Student: The target is a glyoxalase-like domain-containing protein from Actinomycetes. Its site spans strands, loops and helical stretches, and the binder is a nanobody.

Target sequence: MSTIKQFQVTFDCADPVRLAAFWCEVLGYVMPEVPEGFATWEECFRSLPPEDAIYFACTDPTDVAPRLLFQRVPEGKVAKNRVHLDVRAGVGLVGDERLATLEAECARLMALGAKHVLTQRADGVNESCITMQDIEGNEFCLA

Starting binder: QVQLVESGGGLVQPGRSLRLSCAASGYIFDLNYMAWYRQAPGKQRELVASIFRSGAASYADSVKGRFTISRDNGKNTVYLQMNSLKPEDTAVYYCNVAFGEYWGQGTQVTVSS

Structure prediction before any mutation:
């Protein structure tokens, strides 16, 4: 092998700013500084012609994890995604403590508009995880 | 490999003008938003001006009316015309594109008599 390449994750979406804000809440990521004259990026994007309101991003403030890019597309989601993110919400936890932590995070994200899909309890081989959908229906796991 | 090359900085007397340029090269598919920041010694970096592909622009209050941001979409270049320069405009000026992903190395602007 010659080199390890960097990557970013791109979400095709309907609302780049809103989806970025959700994933900031999930990951602790940050959005860019809002331009002067606007209180929020949502306000800024509403004032723009459509061709300026296509891309948005959020980043790890410690500059370690990959950038998330959000690209507005006209297509809606049709079927289950075949790639998803695993959000490491239960690192170092096992058993009842792990499940309780994941359930608390699930409830927090549901209050922000995410949906619960499936809770898989620990079964002696695998520890618990929770499958969710973000506010645009993209699947991800709490693990 | 994206490269941002700033130019046009220098030493000028108060009341004079400078024009900064930043040319972006390499592949940047999300080049809709370009910005100028500045950082004076011992200060936090601050957003000075920004511009979208359509030409929609915003300015910090401290430079409004004196600075003009513009862009040439054919050359992937952003400009900052700085008029009526004051000593407090002294800073390293940085070009920023792709919502913070790419930064230039900076160009020094010094306003001094």
């Amino acid at each position: 092998m010659s080199t390890i390449k960097q990557f970013q994750v791109t979400f095709d979406c309907a609302d780049p700013v809103r989806l970025a804000a959700f994933w900031c809440e999930v990951l602790g990521y940050v959005m860019p500084e809002v331009p002067e004259g606007f209180a929020t990026w949502e306000e800024c994007f509403r004032s723009l012609p459509p061709e300026d309101a296509i891309y948005f991003a959020c980043t790890d403030p410690t500059d370690v994890a990959p950038r998330l890019l959000f690209q507005r597309v006209p297509e809606g989601k049709v079927a289950k995604n075949r790639v998803h993110l695993d959000v490491r919400a239960g690192v170092g936890l096992v058993g009842d403590e792990r499940l309780a932590t994941l359930e608390a995070e699930c409830a927090r994200l549901m209050a922000l508009g995410a949906k619960h899909v499936l809770t898989q309890r620990a079964d002696g081989v695998n520890e618990s995880c929770i499958t969710m959908q973000d506010i645009e229906g993209n699947e991800f796991c709490l693990a | 490999q994206v490269q941002l090359v700033e130019s046009g900085g220098g030493l000028v007397q108060p009341g004079r003008s400078l024009r900064l340029s930043c040319a972006a090269s390499g592949y940047i598919f999300d080049l809709n938003y370009m910005a100028w920041y500045r950082q004076a010694p011992g200060k936090q970096r601050e957003l000075v001006a920004s511009i979208f592909r359509s030409g929609a622009a915003s300015y910090a209050d401290s430079v409004k009316g004196r600075f003009t941001i513009s862009r040439d979409n054919g050359k992937n270049t952003v400009y900052l015309q700085m008029n009526s320069l004051k000593p407090e405009d002294t800073a390293v000026y940085y070009c920023n594109v792709a919502f913070g992903e790419y930064w230039g190395q900076g160009t020094q602007v010094t306003v001094s008599s």

How should I read the outcomes?

Tutor: Every structure and effect on binding here is a prediction, plausible perhaps, but never measured. Each step edits the incumbent, the best binder so far, and is judged against it. Numbering runs sequentially along each chain, following no antibody scheme.

Student: What comes of changing phenylalanine 29 to methionine and tyrosine 33 to phenylalanine, both in CDR1?

Tutor: The calculation disfavors the pair. The binder's Phe29 rests against target Tyr55 and Leu69, which methionine only grazes. Phe33 keeps the tyrosine's contacts with target Pro35 and Trp41, so looser packing at 29 is a possible cause, though neither edit is isolated.

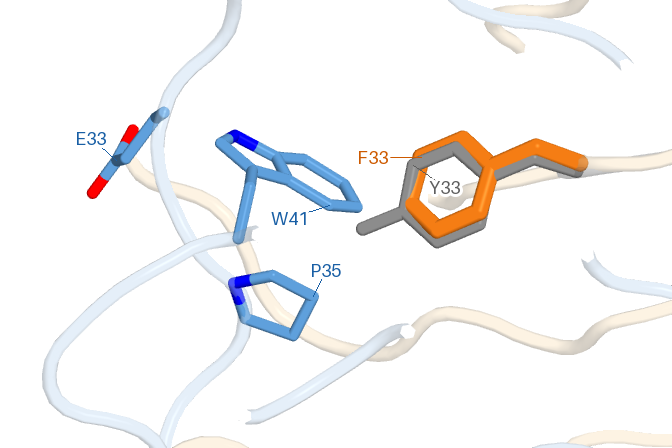
Tyrosine 33 to phenylalanine, with the old side chain gray, the new one orange, and target Glu33, Pro35 and Trp41 blue. Here and below, any dashes link polar atoms that lie close in one sampled model; the text follows the consensus of the predictions, so the two can differ.

Student: And tyrosine 59 to methionine in CDR2, with phenylalanine 99 to isoleucine in CDR3?

Tutor: Binding is far less likely, by the model, which finds no reliable placement for the nanobody. Binder Tyr59 only brushes target Glu36, but Phe99 nestles among target Pro32, Trp41, Tyr55 and Phe56. A branched isoleucine may fit those rings poorly.

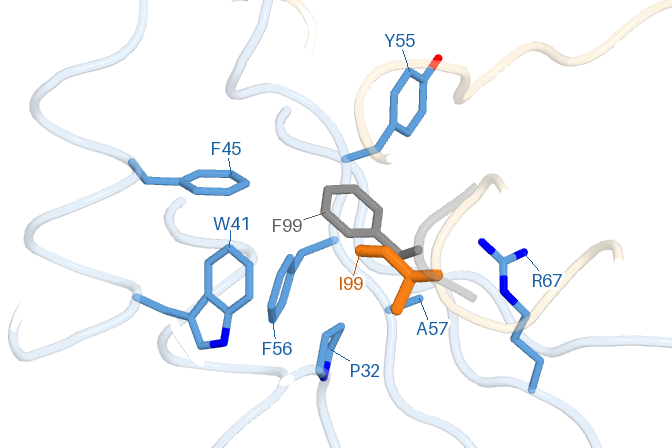
Phenylalanine 99 to isoleucine, near target Pro32, Trp41, Tyr55 and Phe56.

Student: What about phenylalanine 29 to leucine, with serine 58 to glutamate in CDR2?

Tutor: That step is strongly disfavored. Leucine keeps target Leu69 but loses Tyr55. Glutamate lies against target Pro35 and Phe38, which serine hardly reaches. Two framework contacts appear, while binder Tyr33 leaves target Pro35 and binder Phe52 leaves target Cys44, apparently a poor exchange.

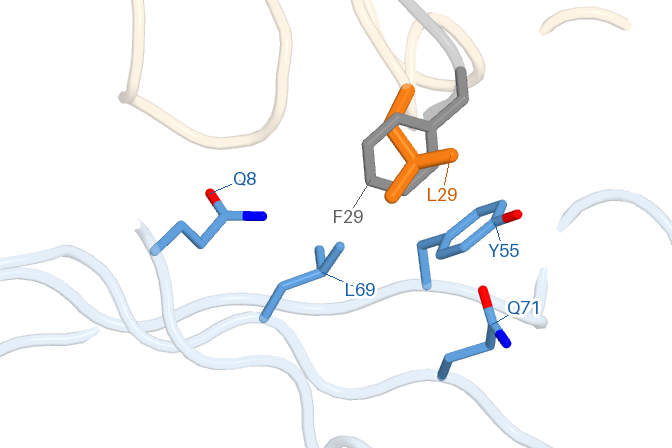
Phenylalanine 29 to leucine, beside target Tyr55 and Leu69.

Student: Suppose we change asparagine 32 to tyrosine in CDR1, and phenylalanine 99 to leucine?

Tutor: The model makes this design less likely to bind. Position 32 trades faint contact with target Glu51 and Asp52 for packing against Tyr55. Leucine meets target Tyr55, Phe56 and Ala57 but misses Pro32 and Trp41, suggesting that it spans the pocket less well than a ring.

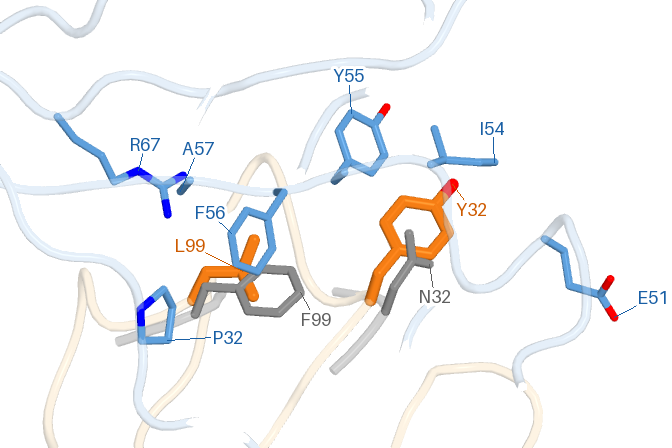
Phenylalanine 99 to leucine and asparagine 32 to tyrosine, with target Pro32, Glu51, Tyr55 and Phe56.

Student: How do phenylalanine 29 to valine and, in CDR2, serine 54 to phenylalanine fare?

Tutor: They are disfavored by the calculation. Valine holds no lasting contact with the target. Phe54 leans on target Glu51 and Asp52 and keeps the backbone hydrogen bond to Asp52, but lacks the hydroxyl for serine's second bond. Either loss could matter.

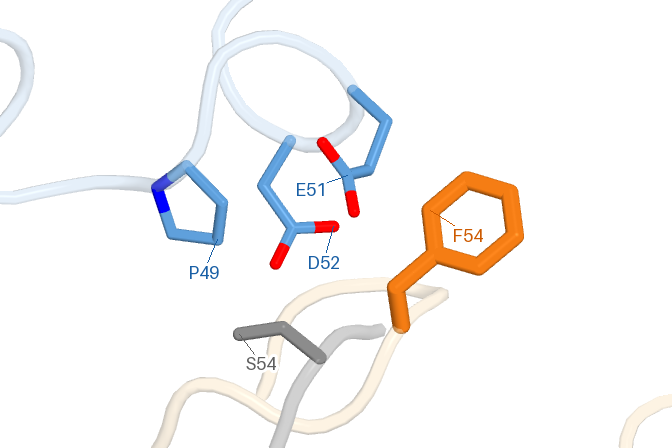
Serine 54 to phenylalanine, near target Pro49, Glu51 and Asp52.

Student: What of phenylalanine 29 to tyrosine, with phenylalanine 52 to tyrosine in CDR2?

Tutor: This variant is much less likely to bind, by the model, and has no dependable pose. The incumbent's Phe52 sits against target Cys44, Leu48 and Asp52, and its Phe29 against target Tyr55 and Leu69. Burying an unpartnered hydroxyl in either place could be costly.

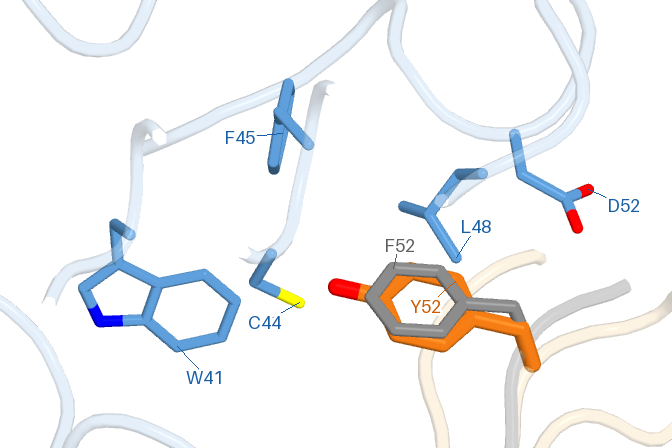
Phenylalanine 52 to tyrosine, among target Trp41, Cys44, Leu48 and Asp52.

Student: And tyrosine 33 to proline, with phenylalanine 99 to arginine?

Tutor: The calculation heavily disfavors them and settles on no trustworthy complex. Both rings that touch target Trp41 are gone. Proline restricts the backbone and arginine brings charge into a largely nonpolar pocket, so either might be responsible.

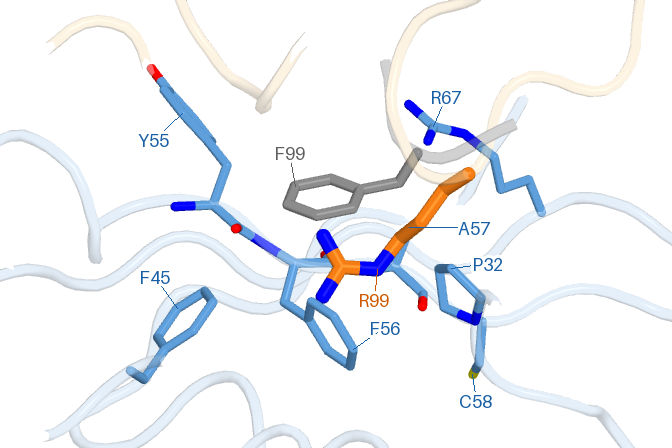
Phenylalanine 99 to arginine, laid onto the earlier design's pose, with target Pro32, Tyr55, Phe56 and Arg67.

Student: Within CDR2, what about phenylalanine 52 to methionine and alanine 56 to serine?

Tutor: Modelled binding becomes far less likely, again without a clear pose. In the incumbent, Phe52 packs against target Leu48 and Ala56 just reaches it. A flexible chain and a polar hydroxyl may suit that greasy patch poorly.

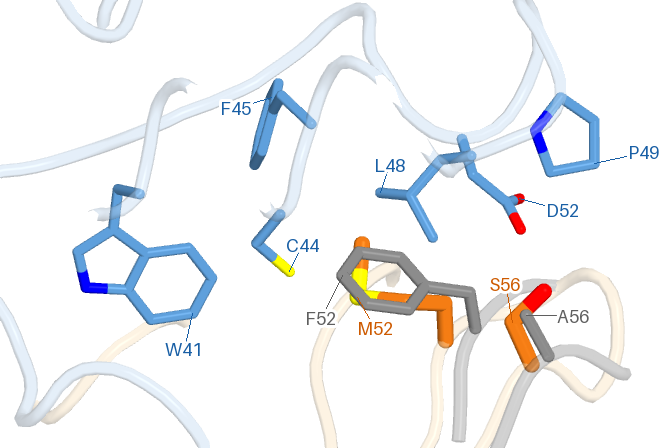
Phenylalanine 52 to methionine and alanine 56 to serine, near target Cys44, Leu48 and Pro49.

Student: What happens with phenylalanine 29 to methionine and aspartate 30 to valine, both in CDR1?

Tutor: The design is about as likely to bind, by the model, so the incumbent stays. Methionine again only skims target Tyr55 and Leu69. Valine gives up aspartate's salt bridge to target Arg67 but covers Leu69 as well as Tyr55, perhaps replacing the packing lost next door.

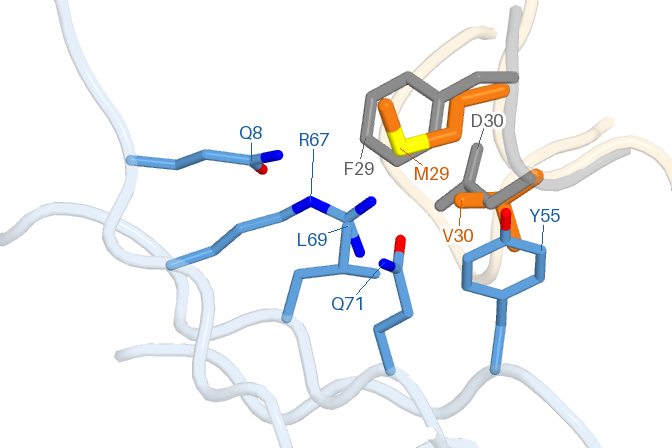
Phenylalanine 29 to methionine and aspartate 30 to valine, beside target Tyr55, Arg67 and Leu69.

Student: And alanine 56 to valine, with phenylalanine 99 to tyrosine?

Tutor: The calculation favors this step, and both edits enter the incumbent. Valine fills out against target Leu48 and Pro49. Tyr99 keeps the ring's contacts, adds target Ala57 and hydrogen-bonds to the backbone of target Tyr55, giving its hydroxyl a partner. Binder Phe52 also reaches target Trp41. Either edit, or both, may supply the gain.

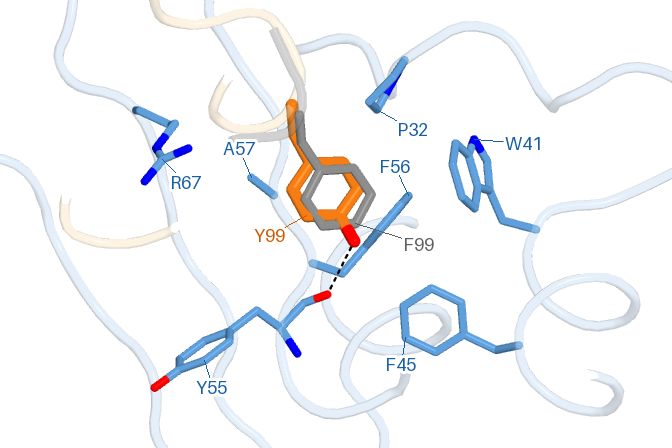
Phenylalanine 99 to tyrosine, among target Pro32, Trp41, Tyr55, Phe56 and Ala57.

Student: In CDR3, what about alanine 98 to glycine and glutamate 101 to glutamine?

Tutor: The result is more likely to bind, by the model, and both are carried forward. Position 98 keeps its backbone hydrogen bond to target Arg67. Glutamine still lies along that arginine, with a hydrogen bond replacing the salt bridge, while binder Phe52 loses target Trp41. These contacts don't explain the improvement.

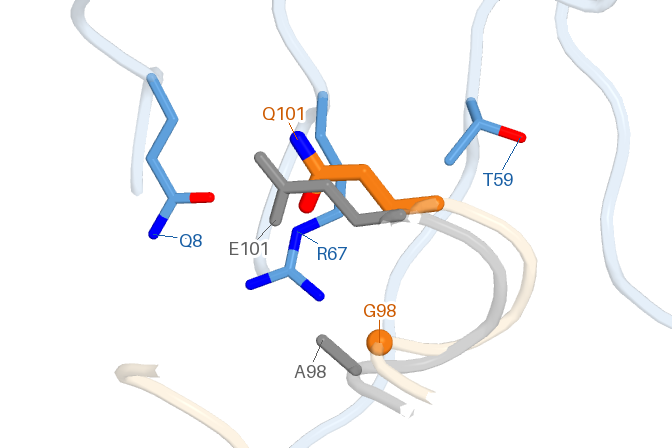
Glutamate 101 to glutamine and alanine 98 to glycine, near target Thr59 and Arg67.

Student: What follows from phenylalanine 29 to serine and tyrosine 59 to leucine?

Tutor: This pair is favored, making a new incumbent. Phe29 by now packs only against target Leu69, whereas serine touches Tyr55 too. Binder Ile28 also settles on target Tyr55, so a smaller residue may let CDR1 approach more closely. Position 59 still only brushes target Glu36. Binder Gln101 gains target Thr59 but loses its hydrogen bond to Arg67, and binder Tyr99 leaves target Trp41.

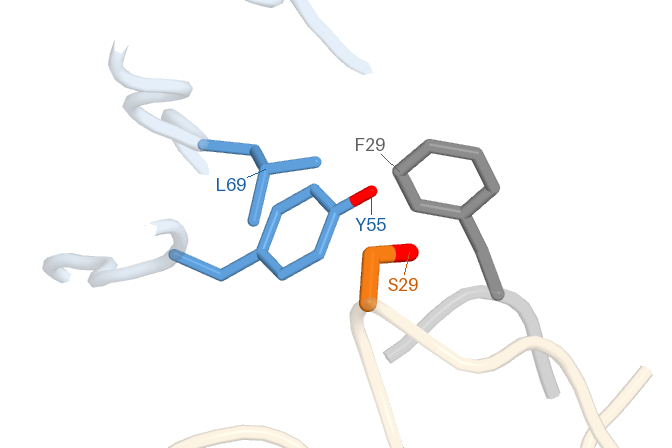
Phenylalanine 29 to serine, with the old binder laid onto the new pose, beside target Tyr55 and Leu69.

Student: How about arginine 53 to lysine in CDR2, with glycine 98 to glutamate?

Tutor: By the model, binding is less likely. Position 53 stays marginal to target Asp52, and glutamate keeps the backbone bond to target Arg67 without adding a salt bridge. Despite gains elsewhere, binder Ile28 and Ser29 lose their packing on the target's Tyr55 and Leu69 patch, which may be the cost.

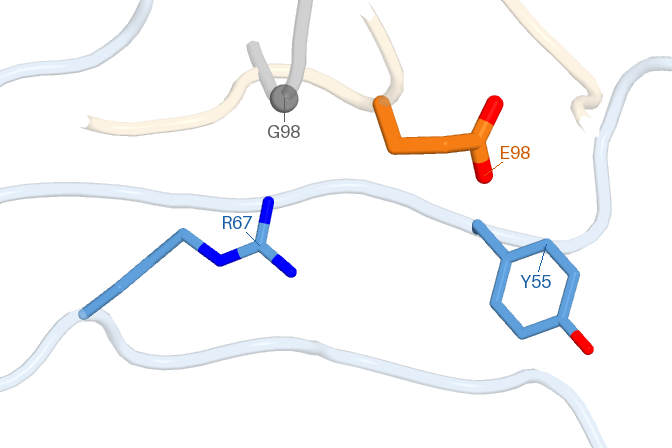
Glycine 98 to glutamate, near target Tyr55 and Arg67.

Student: And isoleucine 28 to threonine in CDR1, with serine 54 to asparagine?

Tutor: The calculation disfavors that by a wide margin. The smaller, more polar threonine lets go of target Tyr55, and binder Ser29 loses its packing too. Asparagine contacts target Pro49 and still hydrogen-bonds to Asp52, but the backbone bond disappears, and binder Val56 loses Pro49. Both loops seem to suffer.

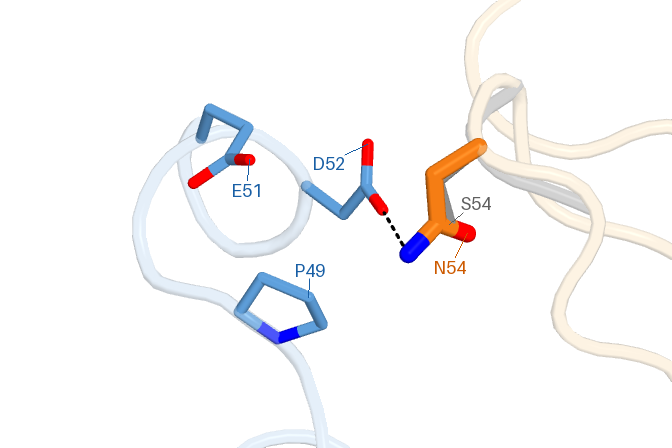
Serine 54 to asparagine, beside target Pro49, Glu51 and Asp52.

Student: What do serine 29 to proline and asparagine 32 to glycine do?

Tutor: They make binding less likely in the model. Proline scarcely meets target Tyr55, and glycine loses the hydrogen bond that Asn32 now makes to the backbone of target Asp52. Binder Asp30 replaces Ile28 against target Tyr55. Both edits alter backbone freedom and may reshape CDR1.

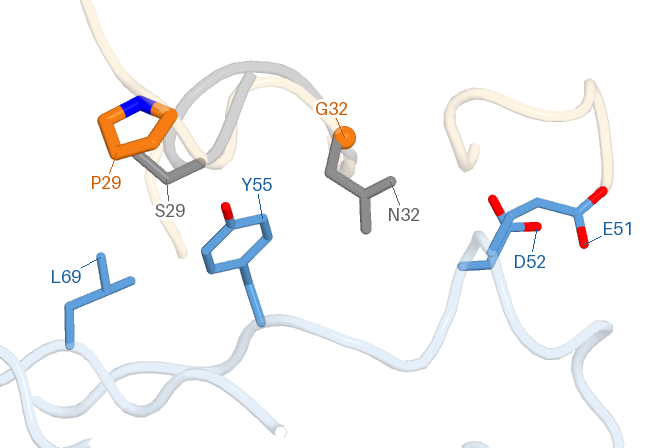
Serine 29 to proline and asparagine 32 to glycine, with target Asp52, Tyr55 and Leu69.

Student: What about serine 29 to asparagine and aspartate 30 to serine?

Tutor: These are disfavored by the calculation. Asparagine packs against and hydrogen-bonds to target Tyr55 but misses Leu69, and binder Ile28 loses its contact. At 30, a neutral hydrogen bond replaces the salt bridge to target Arg67. The new bonds apparently don't repay those losses.

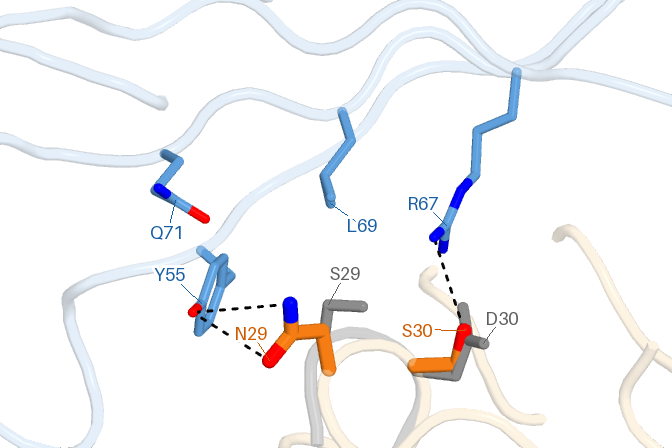
Serine 29 to asparagine and aspartate 30 to serine, near target Tyr55, Arg67 and Leu69.

Student: And leucine 59 to tyrosine, with tyrosine 99 to tryptophan?

Tutor: The calculation has no real preference, so the incumbent stands. Position 59 remains peripheral. Tryptophan keeps the pocket contacts and reaches target Trp41 but forfeits the hydrogen bond to target Tyr55. Binder Gln101 regains its bond to target Arg67, while binder Val56 loses target Pro49. Gains and losses plausibly cancel.

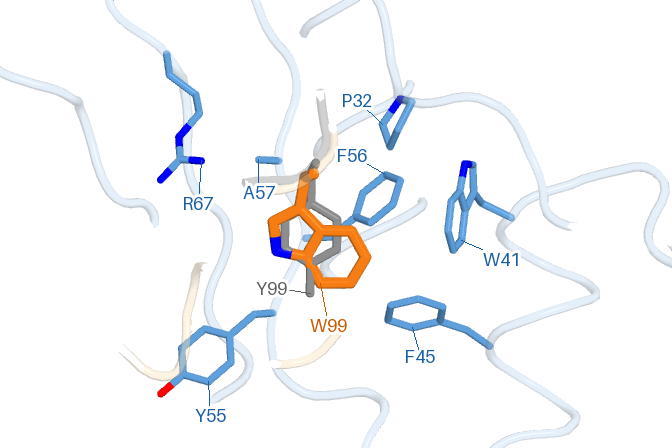
Tyrosine 99 to tryptophan, among target Pro32, Trp41, Tyr55 and Phe56.

Student: In CDR2, what comes of serine 50 to arginine and arginine 53 to phenylalanine?

Tutor: That design is far less likely to bind, by the model. Arg50 presses on target Pro35, which serine only grazes, and position 53 still hardly meets target Asp52. The binder's framework Leu47 loses target Glu33. Crowding by arginine is conceivable, but the contacts don't account for so large a drop.

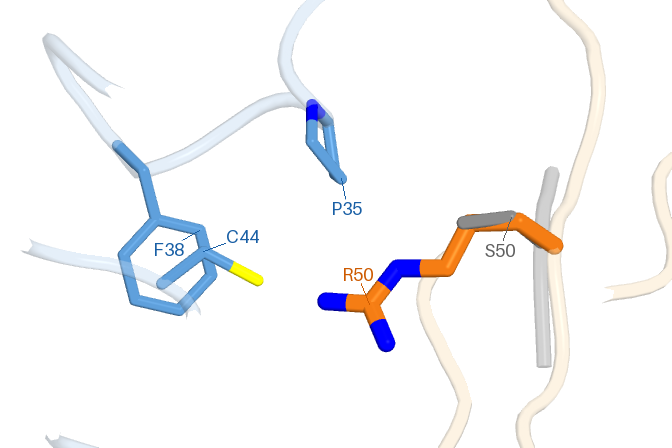
Serine 50 to arginine, near target Pro35, Phe38 and Cys44.

Student: Which design comes out best overall?

Tutor: The incumbent carrying Ser29, Val56, Leu59, Gly98, Tyr99 and Gln101. By the model, it is far more likely to bind than the starting design, and its interface is predicted with confidence.

Its sequence: QVQLVESGGGLVQPGRSLRLSCAASGYISDLNYMAWYRQAPGKQRELVASIFRSGVASLADSVKGRFTISRDNGKNTVYLQMNSLKPEDTAVYYCNVGYGQYWGQGTQVTVSS

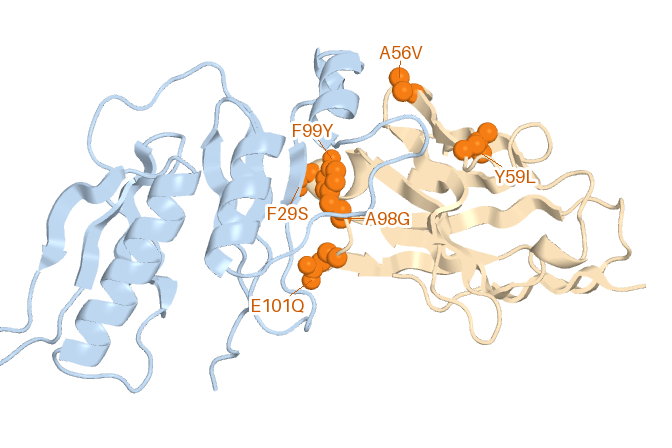
The whole final complex, with the target pale blue, the binder pale orange, and side chains that differ from the start as orange spheres.

Student: So what does this target want from a binder?

Tutor: The predictions favor an aromatic ring at binder 99, facing target Pro32, Tyr55, Phe56 and Ala57. Tyrosine adds a hydrogen bond there, and a design with tryptophan does about as well. In CDR2 they favor nonpolar Phe52 and Val56 against target Leu48, with Ser54 bonding to target Asp52 through both backbone and side chain.

In CDR1, the favored arrangement covers target Tyr55 and Leu69, here with binder Ile28 and a small Ser29. Binder Asn32 bonds to the target backbone, and binder Tyr33 rests on target Pro35 and Trp41. Target Arg67 is held by the binder's Asp30, the Gly98 backbone and Gln101, though neither starting salt bridge appears indispensable.

The calculation disfavors designs with aliphatic or charged residues at 99, tyrosine or methionine at 52, larger residues at 54, or arginine at 50, and generally those that loosen CDR1 packing. Because the edits come in pairs, each preference for a single position remains an inference.